# Shaping a minibinder against a Lactobacillus oxidoreductase

The surface this binder covers on the SDR family NAD(P)-dependent oxidoreductase of Lactobacillus delbrueckii comprises a long helix with exposed nonpolar side chains, the edge of a β-strand and a cluster of basic residues. The 87-residue minibinder meets it with two helices, a loop and a strand.

Target sequence: MAGYEVSALQSAYSVSKFGIRGLTQAAAKELAVDKITVNAYNPGIVRTKMRDAIDKKIAKIKHETITQQQANCLKEIALGREAKPSYVAEVVAWFASSGAGYVTGQSLQVDDGMRFH

Starting binder: QPYPRYSIEEAERYIREFLENFERRSPETIARRFAELAEFIRLMPNADQKLELAQMAIDLAEKIPAALGADPDDVEVVVIKRHDEPQ

Folding the sequences together gives this model.
């Protein structure tokens, strides 16, 4: 019984992530006639003041230093660096530009290889 | 002219009700809710309402995986752009 409950929560998580990407695709299809593109991005770990506060809180909970917490997060990033806000802003600007006018319904990881889907 | 059975307000209510009881939601129920939201987007009568519903539904729906223990960095952010033709 307990194993079923854990498995159902993992499946519910996966279904919800697929569902959100599905809404992006549905909106893209429905708005295409109006020449509206609909895309999404996932910025991963971006170095901001808000992220610093999150890292401090997580480090306190885990009884680790902030440096240890930040190093642990970097290990999840294949290219080994955190994003600056400007890296993400460039992708957003591209999605909003005429250069991305042929791209719609896409969900893009902008995270230096932290996650793949 | 056919009107959708549900309004944007009804769609928001469905999502918020799900968030109040998410631990009792099976994967099948979650999938059905997302399919209903996609259908609401399809049935909205114009681009402005489709756009408003899509933005609201995605923003609210991101709370579901977060409540299920998602990594706080695993969040989709939507960029919607109208591409005007040159005259």
């Amino acid at each position: 019984m307990a194993g079923y409950e854990v498995s159902a929560l993992q499946s519910a998580y996966s279904v919800s992530k697929f569902g959100i990407r599905g809404l992006t695709q549905a909106a893209a299809k429905e708005l295409a006639v109006d020449k509206i593109t609909v895309n999404a991005y996932n910025p991963g770990i971006v170095r901001t003041k808000m992220r610093d506060a999150i890292d401090k809180k997580i480090a306190k909970i885990k009884h680790e230093t902030i440096t240890q917490q930040q190093a642990n997060c970097l290990k999840e990033i294949a290219l080994g660096r955190e994003a600056k806000p400007s890296y993400v802003a460039e992708v957003v600007a591209w999605f909003a530009s005429s250069g991305a006018g042929y791209v719609t319904g896409q969900s893009l990881q902008v995270d230096d290889g932290m996650r793949f889907h | 002219q056919p009107y959708p059975r549900y309004s944007i307000e009804e769609a928001e209510r469905y999502i918020r009700e799900f968030l109040e009881n998410f631990e009792r939601r099976s994967p099948e129920t979650i999938a059905r809710r997302f399919a209903e939201l996609a259908e609401f987007i399809r049935l909205m009568p114009n681009a402005d309402q489709k756009l408003e519903l899509a933005q609201m539904a995605i923003d609210l729906a991101e709370k579901i995986p977060a409540a299920l223990g998602a990594d706080p960095d695993d969040v989709e952010v939507v960029v919607i752009k109208r591409h005007d033709e040159p005259q």

All structures and outcomes here are computed predictions, not measurements. Each design is compared with the working design, the best so far, and residues belong to the binder unless marked as the target's.

## Design 1: p.Phe34Tyr, p.Leu37Phe

Problem: Could you tell me whether p.Phe34Tyr with p.Leu37Phe improves affinity?

Solution: No, predicted affinity drops. In helix 2, Tyr34 gains a hydrogen bond to the backbone of target Ser16 but loses target Ile20, while Phe37 simply keeps leucine's contact with target Leu23. A hydroxyl may suit this largely nonpolar patch poorly, though either replacement could be responsible.

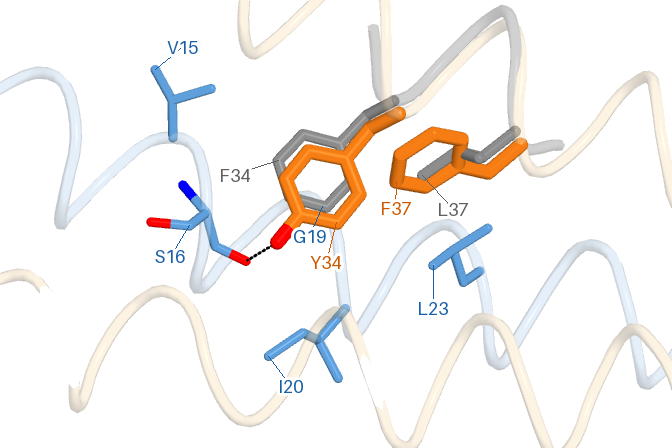
p.Phe34Tyr and p.Leu37Phe, with old side chains gray, new ones orange, and target residues including Ser16, Ile20 and Leu23 blue. Throughout, dashed lines are the polar contacts of just the one model drawn; some don't hold up in repeat predictions, and the text doesn't count them.

## Design 2: p.Ala38Ile, p.Ala47Arg, p.Glu76Lys

Problem: Do p.Ala38Ile, p.Ala47Arg and p.Glu76Lys make a poorer binder than the working design?

Solution: Yes, a far poorer one is predicted, and it cannot be placed reliably. Previously, Ala38 grazes target Leu23 and Ala26, Ala47 meets target Asp34, and Glu76 rests on target Ile20. Added bulk or a charge reversal near the basic cluster may be at fault.

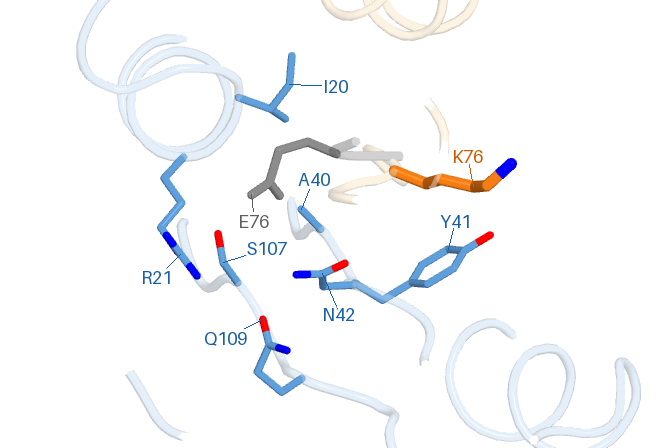
p.Glu76Lys with target Ile20, Arg21 and Asn42.

## Design 3: p.Phe34Ala, p.Asp74Glu, p.Val77Thr

Problem: Are p.Phe34Ala, p.Asp74Glu and p.Val77Thr together an upgrade or a downgrade?

Solution: A large predicted downgrade, with no trustworthy placement. Alanine removes the ring lying along the target helix from Ser16 to Leu23. Glutamate lengthens the side chain that pairs with target Lys17 and Arg115, and threonine adds polarity beside target Tyr41. Any of these could unsettle the fit.

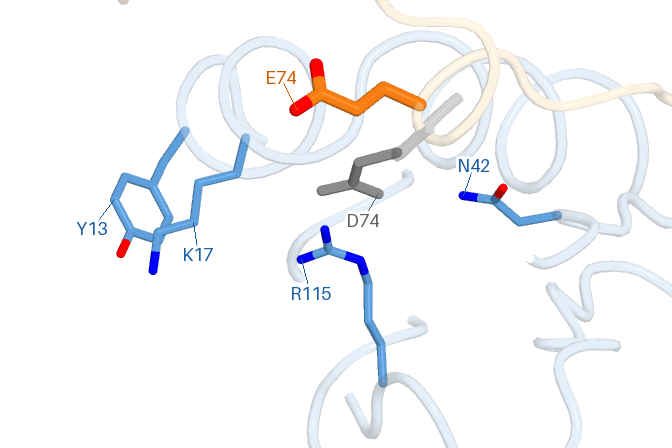
p.Asp74Glu with target Tyr13, Lys17, Asn42 and Arg115.

## Design 4: p.Ile64Val, p.Val77Met, p.Val78Asp

Problem: The claim is that p.Ile64Val, p.Val77Met and p.Val78Asp make a better binder. Agree or disagree?

Solution: Disagree; it is predicted to bind worse. In helix 3, the shorter Val64 scarcely reaches target Ser16, and nearby Glu62 loses target Lys17 and Ile20. Met77 retains the backbone pairing with target Tyr41. Asp78 finds no charged partner, and aspartate's low strand propensity may add a cost.

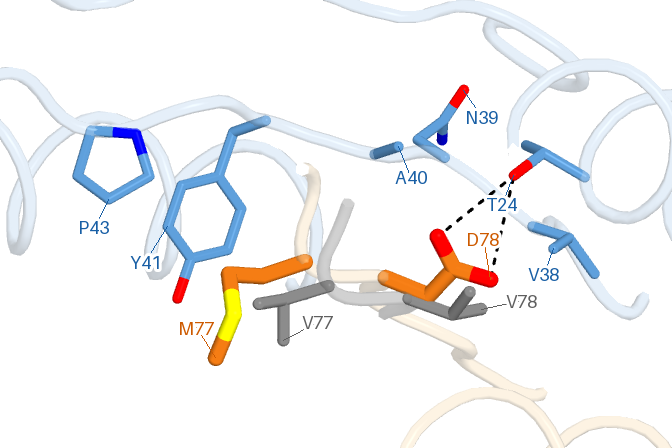
p.Val77Met and p.Val78Asp with target Asn39, Ala40 and Tyr41.

## Design 5: p.Pro27Arg, p.Ala47Trp, p.Leu51Gly

Problem: Could you say whether p.Pro27Arg, p.Ala47Trp and p.Leu51Gly improve affinity?

Solution: No, predicted affinity falls sharply, and the binder's position becomes uncertain. Large side chains replace compact Pro27, against target Ser11 and Ala12, and Ala47, against target Asp34. Glycine removes the side chain touching target Leu31 and may loosen helix 3. Their effects cannot be separated.

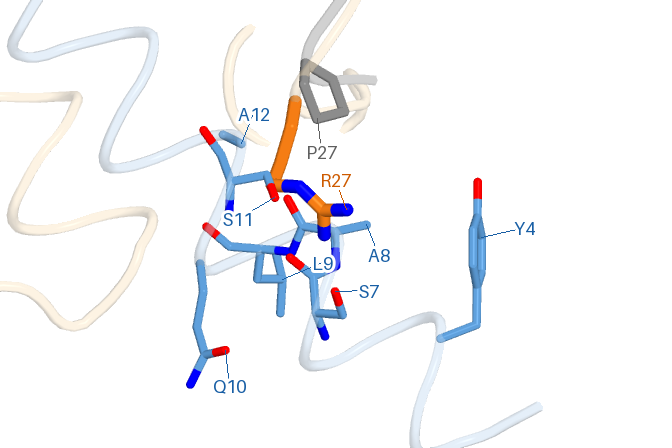
p.Pro27Arg, laid onto the earlier design's pose, with target Ala8, Ser11 and Ala12.

## Design 6: p.Asp74Ala, p.Val79His

Problem: Is the variant with p.Asp74Ala and p.Val79His a poorer binder?

Solution: Yes, it is predicted to be poorer. In the loop, Ala74 makes backbone hydrogen bonds to target Tyr13 and Asn42 but forfeits the salt bridges to target Lys17 and Arg115. His79 keeps the strand pairing and trades target Tyr41 for Ala96. The lost charge seems the likelier cause.

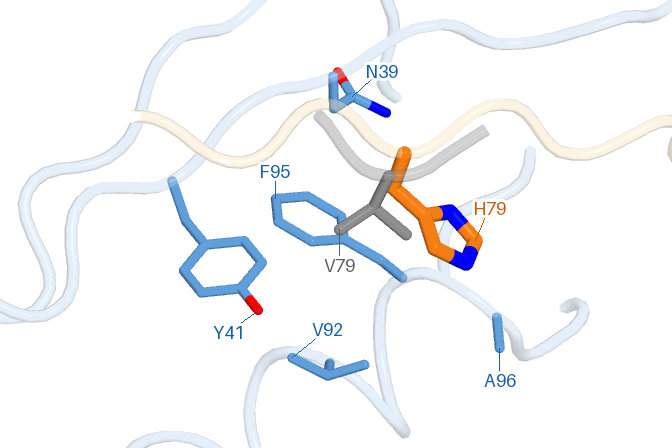
p.Val79His with target Asn39, Tyr41, Phe95 and Ala96.

## Design 7: p.Gln1Pro, p.Glu10Asp

Problem: For binding, is p.Gln1Pro with p.Glu10Asp an upgrade or a downgrade?

Solution: Neither; the prediction is a sideways move. These positions, at the N-terminus and in helix 1, have no lasting target contact before or after. The starting binder remains the working design.

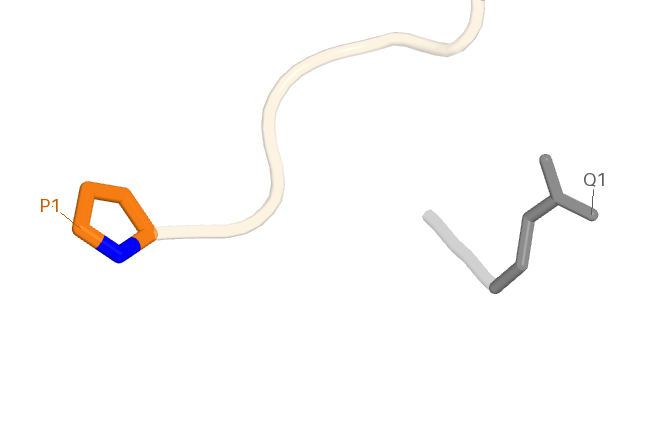
p.Gln1Pro, with the old binder laid onto the new pose and no target residue close enough to draw.

## Design 8: p.Leu51Tyr, p.Val79Glu, p.Ile80Thr

Problem: The claim is that p.Leu51Tyr, p.Val79Glu and p.Ile80Thr beat the working design. Agree or disagree?

Solution: Disagree; modelled binding is worse. Position 51 shifts from target Leu31 to Ile36, and Thr80 still touches target Val38. Glu79 stays paired with target Asn39 but loses target Phe95, suggesting that a carboxylate suits that aromatic patch poorly.

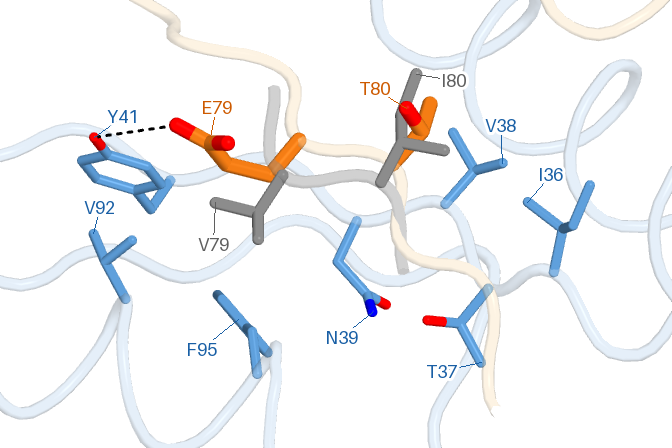
p.Val79Glu and p.Ile80Thr with target Val38, Asn39, Tyr41 and Phe95.

## Design 9: p.Ala61Leu, p.Ile64Trp, p.Asp71Ile

Problem: Would you tell me whether p.Ala61Leu, p.Ile64Trp and p.Asp71Ile improve affinity?

Solution: No, computed affinity drops. Leu61 adds target Gly19, and Trp64 moves from target Ser16 to Ala12 and Val15, but Pro27 and Ile30 lose contacts, as if the bulk displaces helix 2. Ile71 exchanges a salt bridge with target Arg115 for contact with target Lys57.

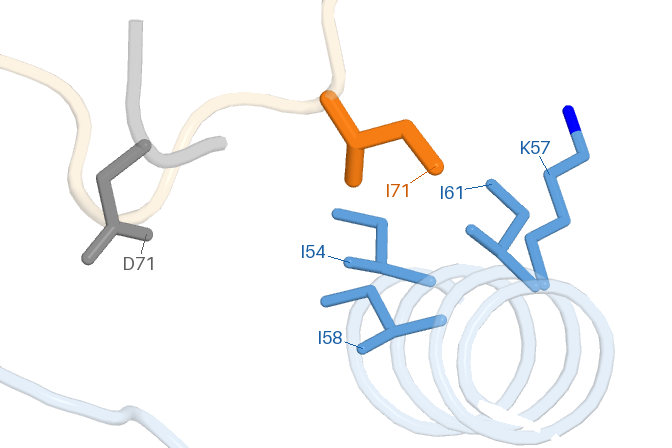
p.Asp71Ile, with the old binder laid onto the new pose, near target Ile54 and Lys57.

## Design 10: p.Pro65Leu, p.Val79His, p.Lys81Gln

Problem: Do p.Pro65Leu, p.Val79His and p.Lys81Gln give a poorer binder?

Solution: No, a better one is predicted, and it becomes the working design. Leu65 keeps target Ser16 and Lys17 while losing Tyr13 and Ile20. His79 keeps target Phe95 but loses Tyr41, and Gln81 preserves lysine's contacts with target Thr37 and Ala96. The contacts do not explain the gain; removing proline may steady helix 3.

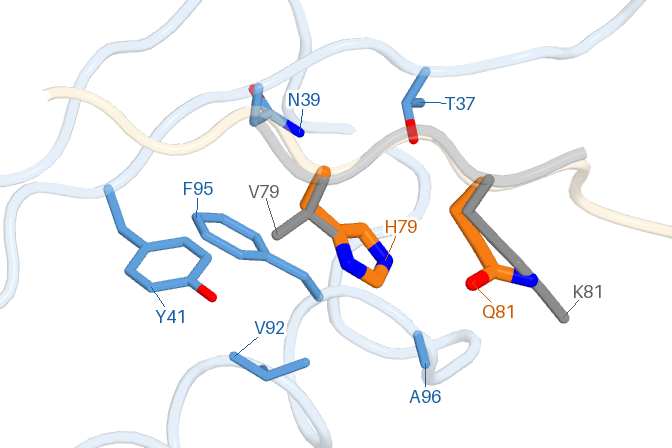
p.Val79His and p.Lys81Gln with target Thr37, Asn39, Phe95 and Ala96.

## Design 11: p.Arg42Lys, p.Asp73Gly

Problem: Is p.Arg42Lys with p.Asp73Gly an upgrade or a downgrade?

Solution: A predicted downgrade. Lys42 keeps a positive charge against target Glu30. Gly73 loses the salt bridge to target Arg51 and contacts with target Ile45, Met114 and Arg115, so the loop replacement probably does the harm.

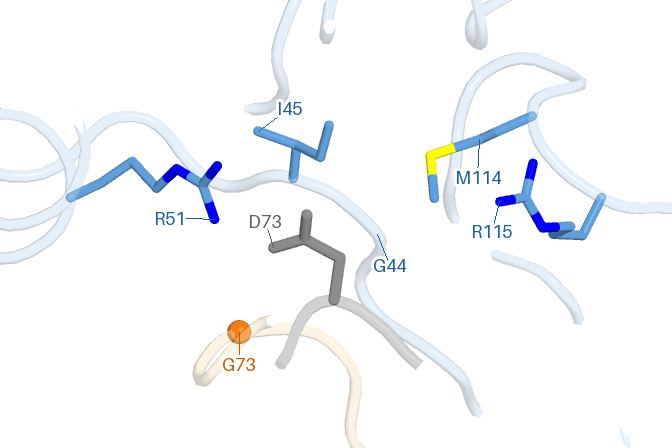
p.Asp73Gly with target Ile45, Arg51, Met114 and Arg115.

## Design 12: p.Ala38Glu, p.Arg42Lys, p.His83Leu

Problem: The claim is that p.Ala38Glu, p.Arg42Lys and p.His83Leu make a better binder. Agree or disagree?

Solution: Agree, it is predicted to bind better, and all three carry forward. Glu38 rests against target Ala26, which alanine only grazes, and Lys42 stays on target Glu30. Just past the strand, Leu83 gives up a hydrogen bond to target Thr37 but adds packing against target Lys35. Fuller surface coverage may explain the gain.

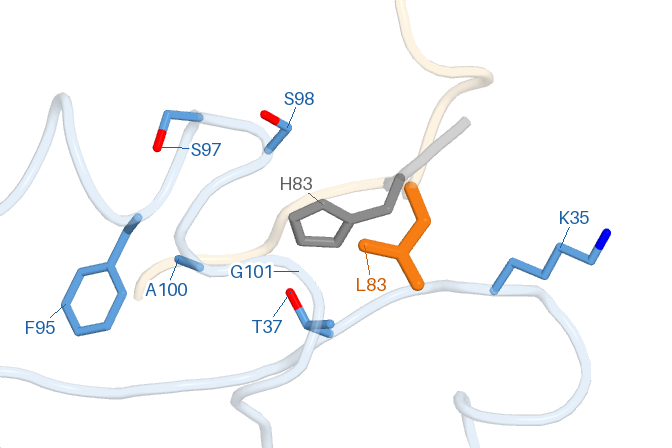
p.His83Leu with target Lys35, Thr37 and Gly101.

## Design 13: p.Asp73Gly, p.Val77Tyr

Problem: Could you tell me whether p.Asp73Gly with p.Val77Tyr improves affinity?

Solution: No, predicted affinity drops steeply. Tyr77 keeps target Tyr41 and reaches target Pro43, but Gly73 again surrenders the salt bridge to target Arg51. Its new backbone hydrogen bond to target Asn42 apparently cannot compensate.

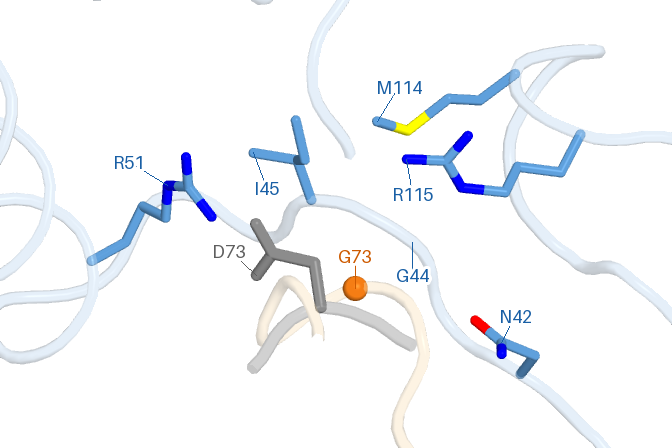
p.Asp73Gly with target Asn42, Ile45, Arg51 and Arg115.

## Design 14: p.Ala61Gly, p.Val77Tyr

Problem: Is the variant with p.Ala61Gly and p.Val77Tyr poorer than the working design?

Solution: No, it is a better binder by prediction, and both replacements are kept. Tyr77 again spans target Tyr41 and Pro43, ring surfaces that suit an aromatic partner, now with Asp73 intact. Gly61 nearly loses target Ile20, but Leu65 gains it, and Glu38 and Ala57 reach target Leu23. The helices may be settling closer.

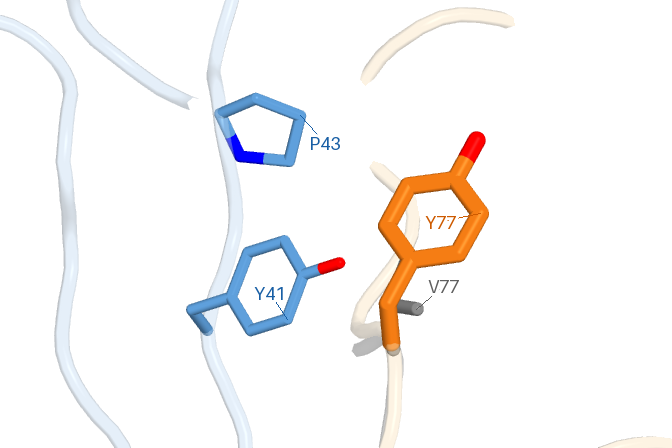
p.Val77Tyr with target Tyr41 and Pro43.

## Design 15: p.Gly69Ser, p.Asp73Gly, p.Asp74Ala

Problem: Are p.Gly69Ser, p.Asp73Gly and p.Asp74Ala an upgrade or a downgrade?

Solution: A large downgrade in predicted binding. Ser69 picks up target Tyr13 as Ala70 loses it. Removing the aspartates erases their salt bridges to target Lys17, Arg51 and Arg115, probably leaving the loop poorly anchored.

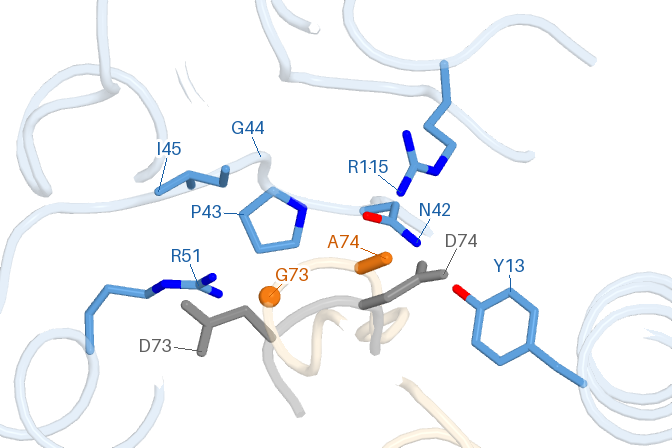
p.Asp74Ala and p.Asp73Gly with target Tyr13, Asn42, Arg51 and Arg115.

## Design 16: p.Arg32Tyr, p.Ala70Gly, p.Asp73Gly

Problem: The claim is that p.Arg32Tyr, p.Ala70Gly and p.Asp73Gly improve on the working design. Agree or disagree?

Solution: Disagree; binding is expected to be worse. Position 32 has no stable target contact either way. Gly70 only brushes target Tyr13, Asp74 loses its hydrogen bond to that residue, and Gly73 cannot form a salt bridge with target Arg51. The glycines may also slacken the loop.

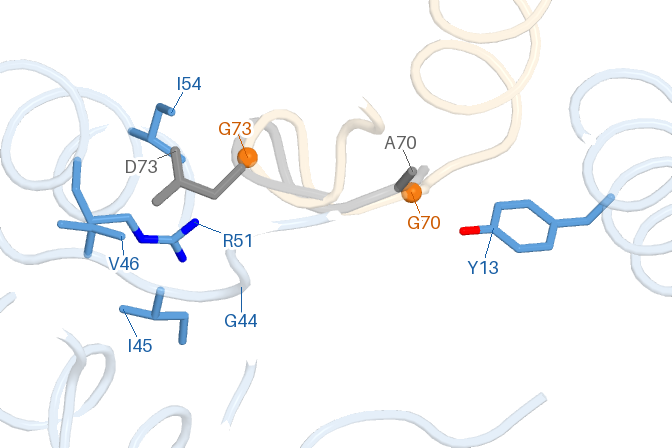
p.Asp73Gly and p.Ala70Gly with target Tyr13, Arg51 and Ile54.

## What this target wants

Design 14 is the overall best, predicted to bind far better than the start, with a confidently modelled interface. It carries p.Ala38Glu, p.Arg42Lys, p.Ala61Gly, p.Pro65Leu, p.Val77Tyr, p.Val79His, p.Lys81Gln and p.His83Leu.

Final binder: QPYPRYSIEEAERYIREFLENFERRSPETIARRFAELEEFIKLMPNADQKLELAQMAIDLGEKILAALGADPDDVEYVHIQRLDEPQ

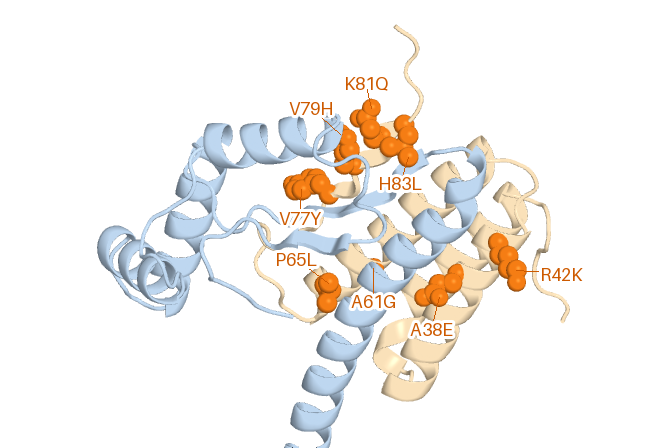
The whole final complex, with the target pale blue, the binder pale orange and side chains that differ from the start as orange spheres.

Along the target helix, the predictions favor nonpolar side chains such as Pro27, Phe34, Leu51, Ile58 and Leu65, a small residue at 61, a longer one at 38, and positive charges at 42 and 50 beside target Glu30. In the loop, they favor Asp73 facing target Arg51 and Asp74 facing target Lys17 and Arg115. Along the target strand, they favor backbone pairing through positions 77, 79, 81 and 83, with an aromatic ring at 77 and leucine at 83.

The clearest thing to avoid is replacing Asp73 or Asp74, since every design that does so is predicted to bind worse. The predictions also disfavor replacing Phe34 or Leu51, crowding positions 61 and 64, and putting acids at 78 or 79. Because the replacements all come in groups, each single-position preference remains an inference.